# A nanobody against a helical DUF357 protein, edit by edit

The target is a DUF357 domain-containing protein from a Micrarchaeota archaeon, and the sequence used may be only one domain of it. The binder is a nanobody, a single antibody domain that reaches its target mainly through three loops, CDR1 to CDR3. Every structure and every verdict on binding below was computed; none was measured at the bench.

Target sequence: MQKSRAEKSLKKLYSRIDDSKSLGHHSRYPDVFNLAMQYAGDAAYYFKKEDYFSSFGCSDYAYGLLDALLILEGKKGDFPE

Starting design: QVQLQESGGGLVQAGDSLRLSCAASGRTFSISEMGWFRQAPGKEREFVAGIDWFGIITHYADFVKGRFTISRDNVKNTVYLQMNSLKPEDTAVYYCAAARKFSFELTVETVDYWGQGTQVTVSS

Backbone model:
Amino acid sequence: MQKSRAEKSLKKLYSRIDDSKSLGHHSRYPDVFNLAMQYAGDAAYYFKKEDYFSSFGCSDYAYGLLDALLILEGKKGDFPE
Amino acid sequence: QVQLQESGGGLVQAGDSLRLSCAASGRTFSISEMGWFRQAPGKEREFVAGIDWFGIITHYADFVKGRFTISRDNVKNTVYLQMNSLKPEDTAVYYCAAARKFSFELTVETVDYWGQGTQVTVSS
């Protein structure tokens, strides 16, 4: 069901945001982090509007941005999904 | 550390409205969800309402749905609970709650930070 997938994606995204905050990415990579946060807000917005397809897309993109920061620092293996 | 300070409680009559406020201070960027719980004498603390970091996704306990509205002012780091059509059974201490991890259902176990509580008393 699209709602269930969007819920799971949002929970996963919020968890990755917490990972990035704990590593200080918001300070070291503010442009990428802030862009990810903008898409996270869009994901929440679309989720509230019951546009689960758009919510999932925004959430996935935000997650990918934060994943890239983990990859750049060689930390990807330290933070499983 | 996050500190939560509730305000707006008091004594009102049945049918009245009341607005509770919860101001968050300290390391607030670490918070993903905030909400309200309540506890009447001799009862367990129970969930009332929750709201995500962006102030967009809201969730309500069945017993207050339609009467209460949760909202968030991200500039002030403050969460509000607008309580309309109050009943004597709404009499309780209301606690502000915050969690680092987002869930679609706050529970006592998932809450990381609590306020000291504010008394709401609804007389008939």

Both chains are numbered sequentially from their first residue. The site lies on target helices and runs from E7 to H26 and from F33 to K48. It mixes greasy and aromatic residues (L10, Y14, F33, M37, A40, A44, F47) with charged ones (E7, K11, D18, K21, K48).

In the starting model, binder CDR1 placed F29 against target K21 and H26. In CDR2, D52 hydrogen-bonded to Y14, F54 sat among Y14, M37, A40 and G41, and I56 and I57 covered the stretch from A44 to K48. In CDR3, F102 met Y14, while F104 lay among E7, L10, K11 and F47.

## F102I and F104Y

This mutant changed two CDR3 phenylalanines. F102 packed on target Y14, and F104 packed on E7, L10, K11 and F47. All told, the F102I and F104Y variant was predicted to bind the target more weakly, so the starting design remained the working design. The model gave no trustworthy placement for the new side chains. Isoleucine lacks an aromatic ring and tyrosine adds a polar hydroxyl; either could have hurt, and the pair cannot be separated.

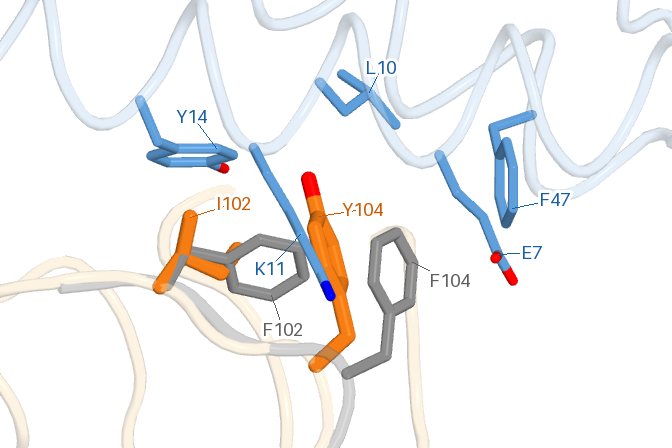
Close-up of F102I and F104Y laid onto the earlier design's pose, near target E7, L10, K11, Y14 and F47, with the old side chains gray, the new ones orange and the target's residues blue. Dashes in these pictures mark polar contacts in a single prediction; the discussion ignores those that don't recur across predictions.

## F54R

F54, in CDR2, packed on target Y14, M37, A40 and G41. With F54R in place, the binder was predicted to bind the target much worse, and the edit was dropped. Where the arginine would settle could not be modelled with confidence. The likely problem is a charged side chain replacing a ring in a largely nonpolar setting.

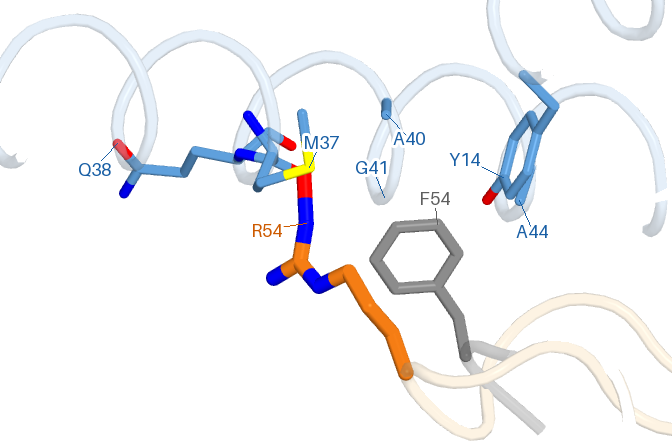
Close-up of F54R with target Y14, M37, Q38, A40, G41 and A44.

## T58R and K101I

T58, at the end of CDR2, made only slight contact with target K48. K101, in CDR3, had no steady contact with the target. One would expect the T58R and K101I variant, compared with the starting design, to bind the target more tightly, and it became the working design. I101 now packed on Y14, S15 and D18, and neighboring R100 packed on D18. R58 found no steady partner. The contacts therefore point to I101, perhaps because a greasy side chain suits Y14 better than lysine does, though the edits were not tested apart.

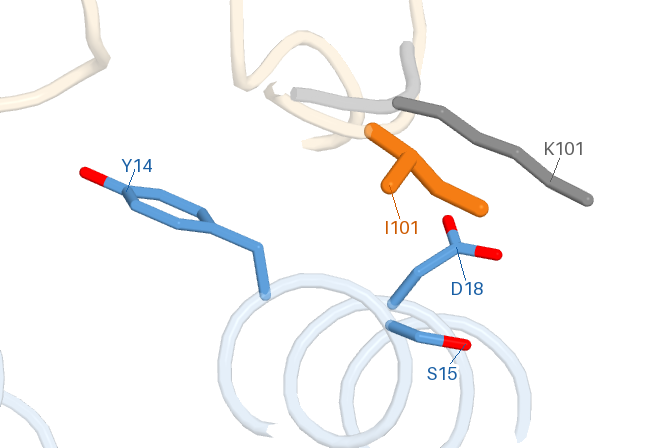
Close-up of K101I with target Y14, S15 and D18.

## F102L and F104L

The same two CDR3 phenylalanines were changed again, now to leucine. F102 still packed on Y14, and F104 on E7, L10, K11 and F47. The F102L and F104L pair was predicted to be strongly detrimental to binding, relative to the working design, which stayed as it was. No reliable pose emerged. Leucine stays greasy but has no ring, so lost aromatic contact is a reasonable inference for the pair.

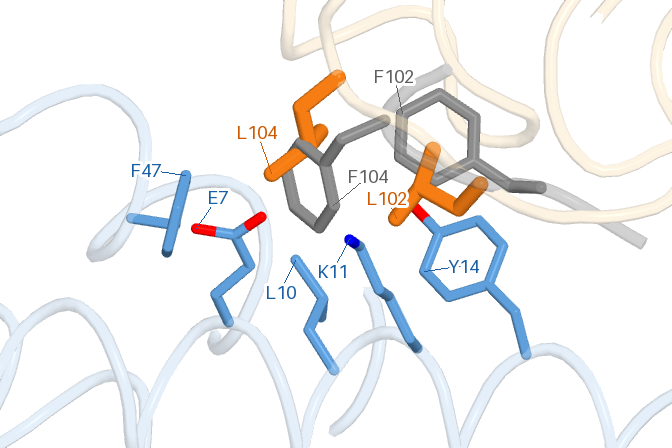
Close-up of F102L and F104L with target E7, L10, K11, Y14 and F47.

## F54I, I56Q and F102V

This mutant spanned two loops. F54 packed on Y14, M37, A40 and G41; I56 packed on A44 and Y45 and hydrogen-bonded through its backbone to K48, which it also packed against; F102 packed on Y14. Under F54I, I56Q and F102V, the interface with the target was predicted to become far weaker, and the edits were not kept. The new contacts could not be placed confidently. Two rings were lost and a polar amide replaced a greasy side chain, but no single edit can be blamed.

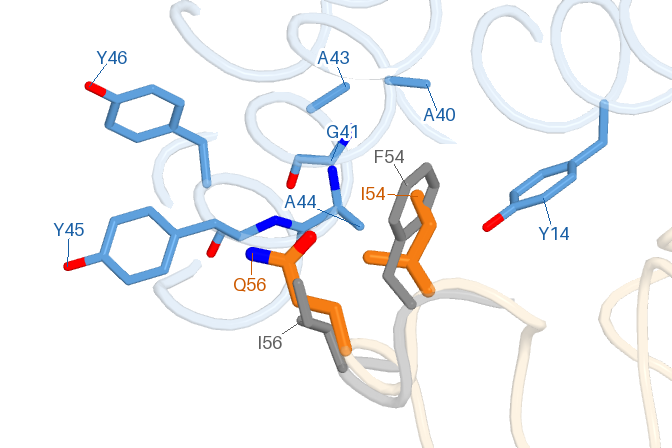
Close-up of F54I and I56Q laid onto the earlier design's pose, with target Y14, A40, G41, A43, A44, Y45 and Y46.

## W53I, F102V and F104Q

W53, in CDR2, lightly touched target Y14 and M37. F102 packed on Y14, and F104 on E7, L10, K11 and F47. All told, the W53I, F102V and F104Q variant was predicted to bind the target much more weakly, leaving the working design unchanged. Its pose was too uncertain to read. All three edits removed an aromatic ring, a plausible shared cause that leaves their separate shares unknown.

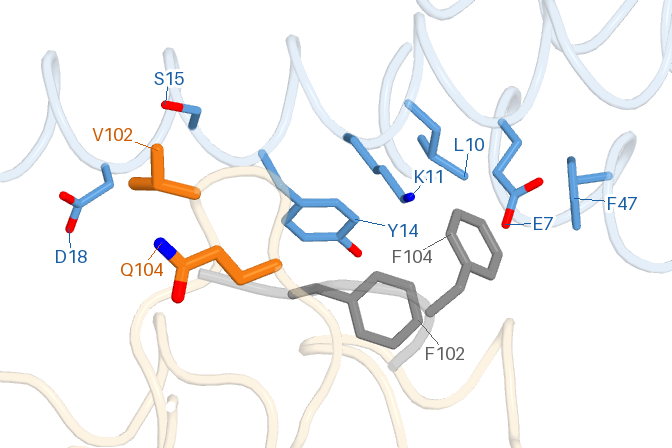
Close-up of F102V and F104Q laid onto the earlier design's pose, with target E7, L10, K11, Y14, S15, D18 and F47.

## S30G

S30, in CDR1, made only a glancing contact with target K21. With S30G in place, the binder was predicted to bind the target much worse, and serine was retained. The mutant had no confident pose, and so slight a contact does not explain so large a drop. Glycine makes a backbone more flexible, so a less settled CDR1 is possible, but that is conjecture.

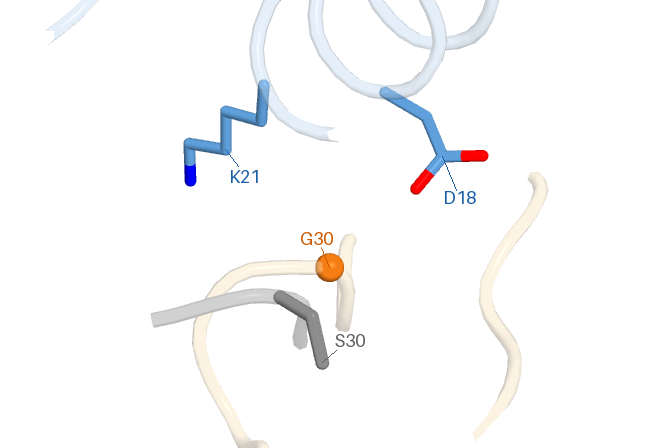
Close-up of S30G with target D18 and K21.

## F54V

F54 still packed on Y14, M37, A40 and G41, and here it was changed alone. One would expect the F54V variant, compared with the working design, to bind the target much more weakly, so it was set aside. The valine could not be placed reliably. Valine is greasy but smaller and has no ring, which suggests that nonpolar character alone is not enough here.

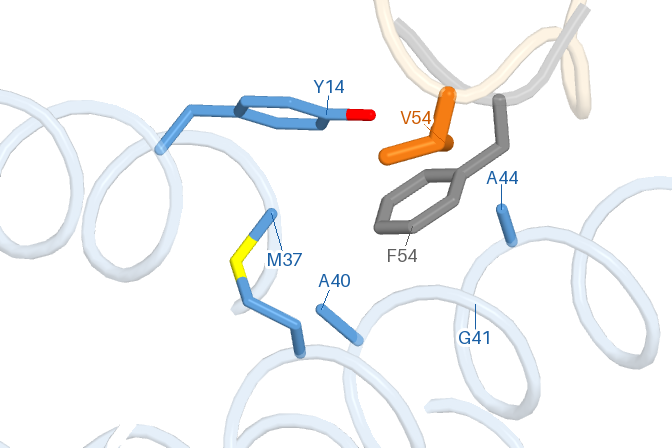
Close-up of F54V laid onto the earlier design's pose, with target Y14, M37, A40, G41 and A44.

## F104R

F104, in CDR3, packed on E7, L10, K11 and F47. This single edit, F104R, was predicted to be strongly detrimental to binding, relative to the working design, and phenylalanine stayed. No dependable contacts could be assigned to the arginine. E7 might have welcomed its positive charge, but K11 would not, and the ring facing L10 and F47 was gone.

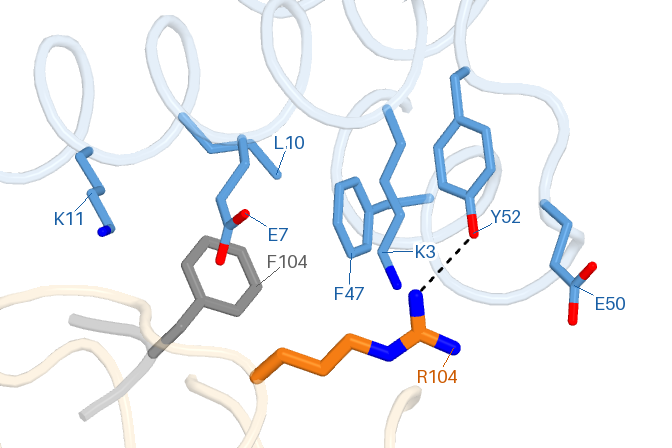
Close-up of F104R with target K3, E7, L10, K11, F47, E50 and Y52.

## F29S

F29, in CDR1, packed on target K21, H26 and F33, and its backbone hydrogen-bonded to K21. Under F29S, the interface with the target was predicted to become far weaker, and the edit was rejected. S29 kept the backbone hydrogen bond but lost the packing. W53 gained contacts with K21 and M37, while I101 lost its contact with Y14 and R58 came near the like-charged K48. The missing ring is the likeliest cause.

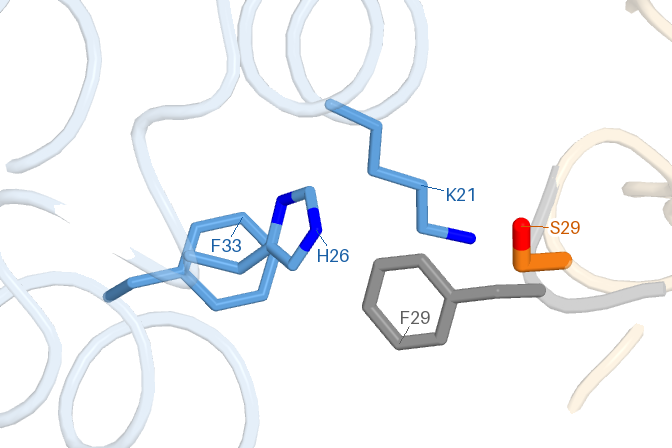
Close-up of F29S with target K21, H26 and F33.

## S32N

S32, in CDR1, packed on target Y14. All told, the S32N variant was predicted to bind the target more strongly, and it became the working design. N32 kept the contact with Y14 and added a hydrogen bond to K21, while I101 lost its contact with S15. The longer, polar asparagine probably helped by reaching the lysine.

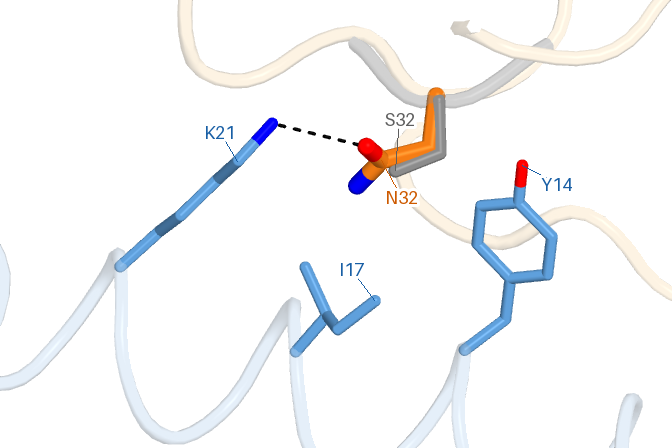
Close-up of S32N with target Y14, I17 and K21.

## N32S and I101K

This mutant returned two positions to their starting residues. N32 packed on Y14 and hydrogen-bonded to K21; I101 packed on D18. With N32S and I101K in place, the binder was predicted to bind the target much worse, so N32 and I101 stayed. S32 touched Y14 and K21 only lightly, and K101 was similarly loose against S15 and D18. Lysine's opposite charge to D18 evidently did not make up for the contacts lost, though the two reversals cannot be weighed separately.

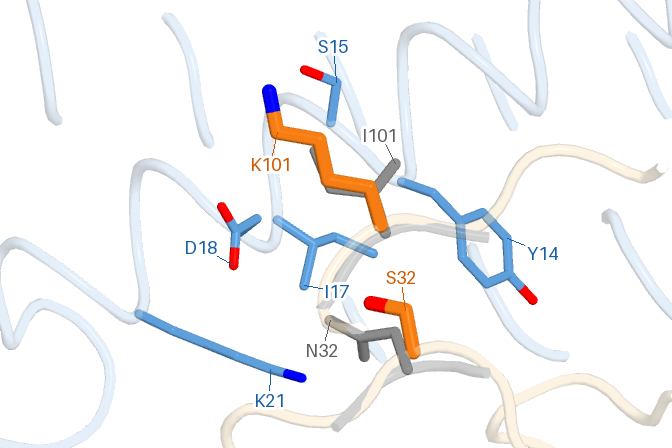
Close-up of N32S and I101K with target Y14, S15, I17, D18 and K21.

## F54W

F54 packed on Y14, M37, A40 and G41, and this edit swapped one aromatic residue for a larger one. One would expect the F54W variant, compared with the working design, to bind the target much more weakly, and F54 was kept. The tryptophan had no confident placement. Its extra bulk may simply not fit.

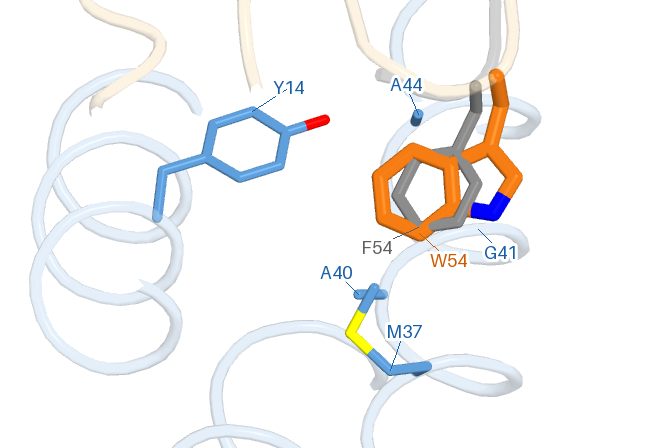
Close-up of F54W with target Y14, M37, A40, G41 and A44.

## F29H and I56V

F29 packed on K21, H26 and F33, with its backbone hydrogen bond to K21. I56 packed on A44, Y45 and K48. The F29H and I56V pair was predicted to be strongly detrimental to binding, relative to the working design, which was left alone. The pose was unclear. Histidine is more polar than phenylalanine, and valine is smaller than isoleucine; either change may have contributed.

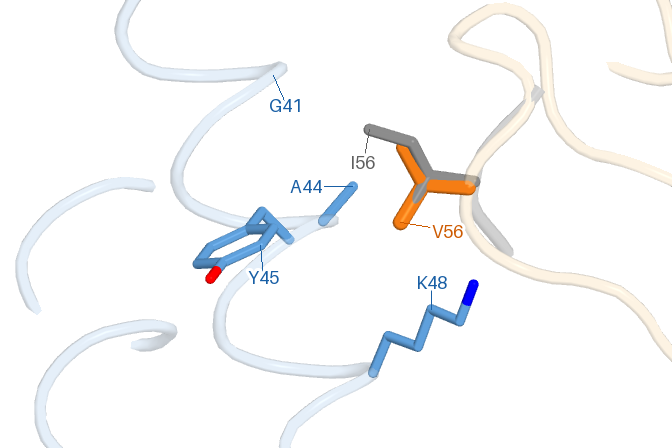
Close-up of I56V with target G41, A44, Y45 and K48.

## I56L

I56 was then changed alone, from the same contacts with A44, Y45 and K48. Under I56L, the interface with the target was predicted to become stronger, and the edit was carried forward. L56 touched the same three residues, so its own contacts do not explain the gain. Elsewhere, F54 also reached A44, R100 hydrogen-bonded to S22, and I101 regained S15. A small resettling of the loops may be responsible.

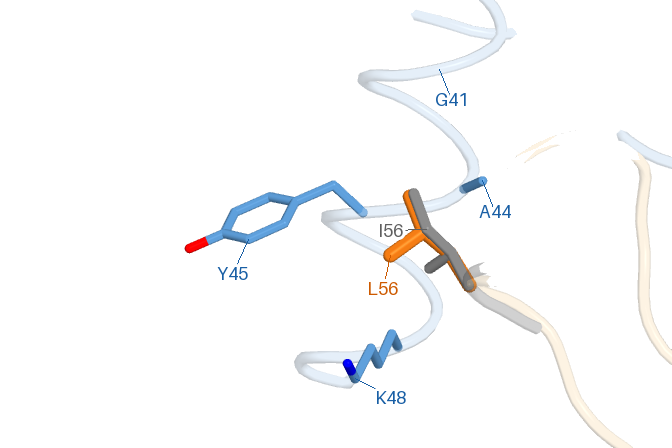
Close-up of I56L with target G41, A44, Y45 and K48.

## I31V, I57L and F104W

I31, in CDR1, had no steady target contact. I57, in CDR2, packed on L10, A44 and F47, and F104 on E7, L10, K11 and F47. All told, the I31V, I57L and F104W variant was predicted to bind the target more strongly, and it became the working design. V31 still made no steady contact, and L57 kept the contacts of I57. W104 held E7, L10 and F47, and its side chain hydrogen-bonded to the backbone of E7; its contact with K11 was lost, as was F54's with A44. That new bond makes W104 a plausible contributor, but the edits were not separated.

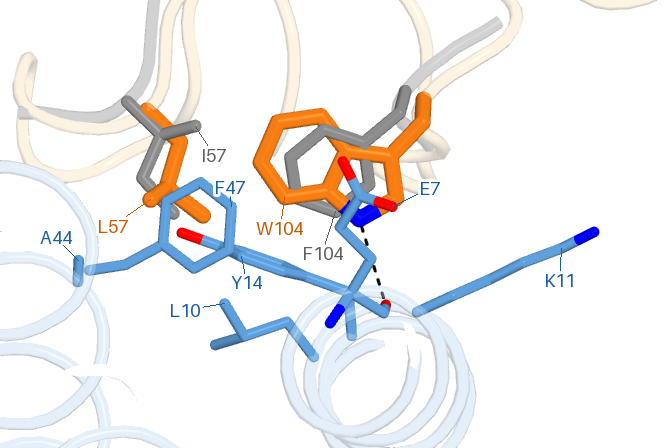
Close-up of I57L and F104W with target E7, L10, K11, Y14, A44 and F47.

## The final design

This last mutant was the best of the run, predicted to bind far better than the starting design. It carries I31V, S32N, I56L, I57L, T58R, K101I and F104W, and its interface was modelled with confidence. R100, present from the start, now forms a salt bridge with D18.

Final design: QVQLQESGGGLVQAGDSLRLSCAASGRTFSVNEMGWFRQAPGKEREFVAGIDWFGLLRHYADFVKGRFTISRDNVKNTVYLQMNSLKPEDTAVYYCAAARIFSWELTVETVDYWGQGTQVTVSS

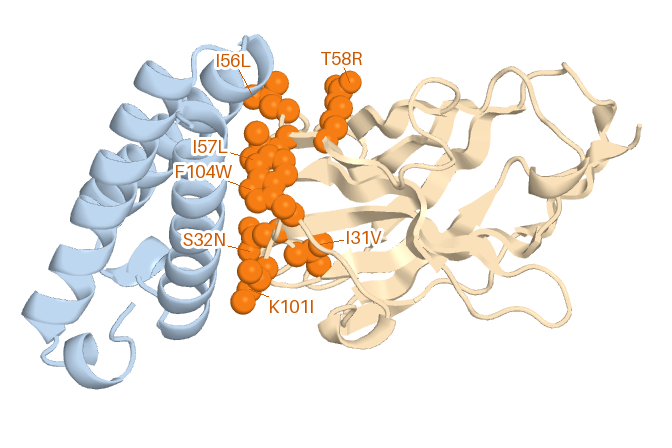
The whole final complex, with the target pale blue, the binder pale orange, and the side chains that differ from the start shown as orange spheres.

## What this target wants from a binder

The predictions favor aromatic side chains at the core of the interface. Position 54 is the clearest case: phenylalanine suits the surface formed by Y14, M37, A40 and G41, while arginine, valine and tryptophan each failed alone. Avoid charge, lost bulk and excess bulk there.

Position 29 also favors phenylalanine, against K21, H26 and F33; serine alone was much worse. Position 104 favors a large aromatic residue facing E7, L10 and F47. Arginine alone did badly, and tryptophan appeared in an improved design, though with company. F102 is best kept against Y14, but its replacements were always tested alongside other edits, so its own weight is unproven.

Around this core, position 32 favors asparagine, which can pack on Y14 and hydrogen-bond to K21. Position 101 appears to favor isoleucine over lysine near S15 and D18, leaving R100 to pair with D18. Positions 56 and 57 suit greasy side chains along A44 and F47, with leucine favored at 56. Keep S30, even though its contacts do not say why. R58 deserves the least confidence: it lies near the like-charged K48, and its own effect was never isolated.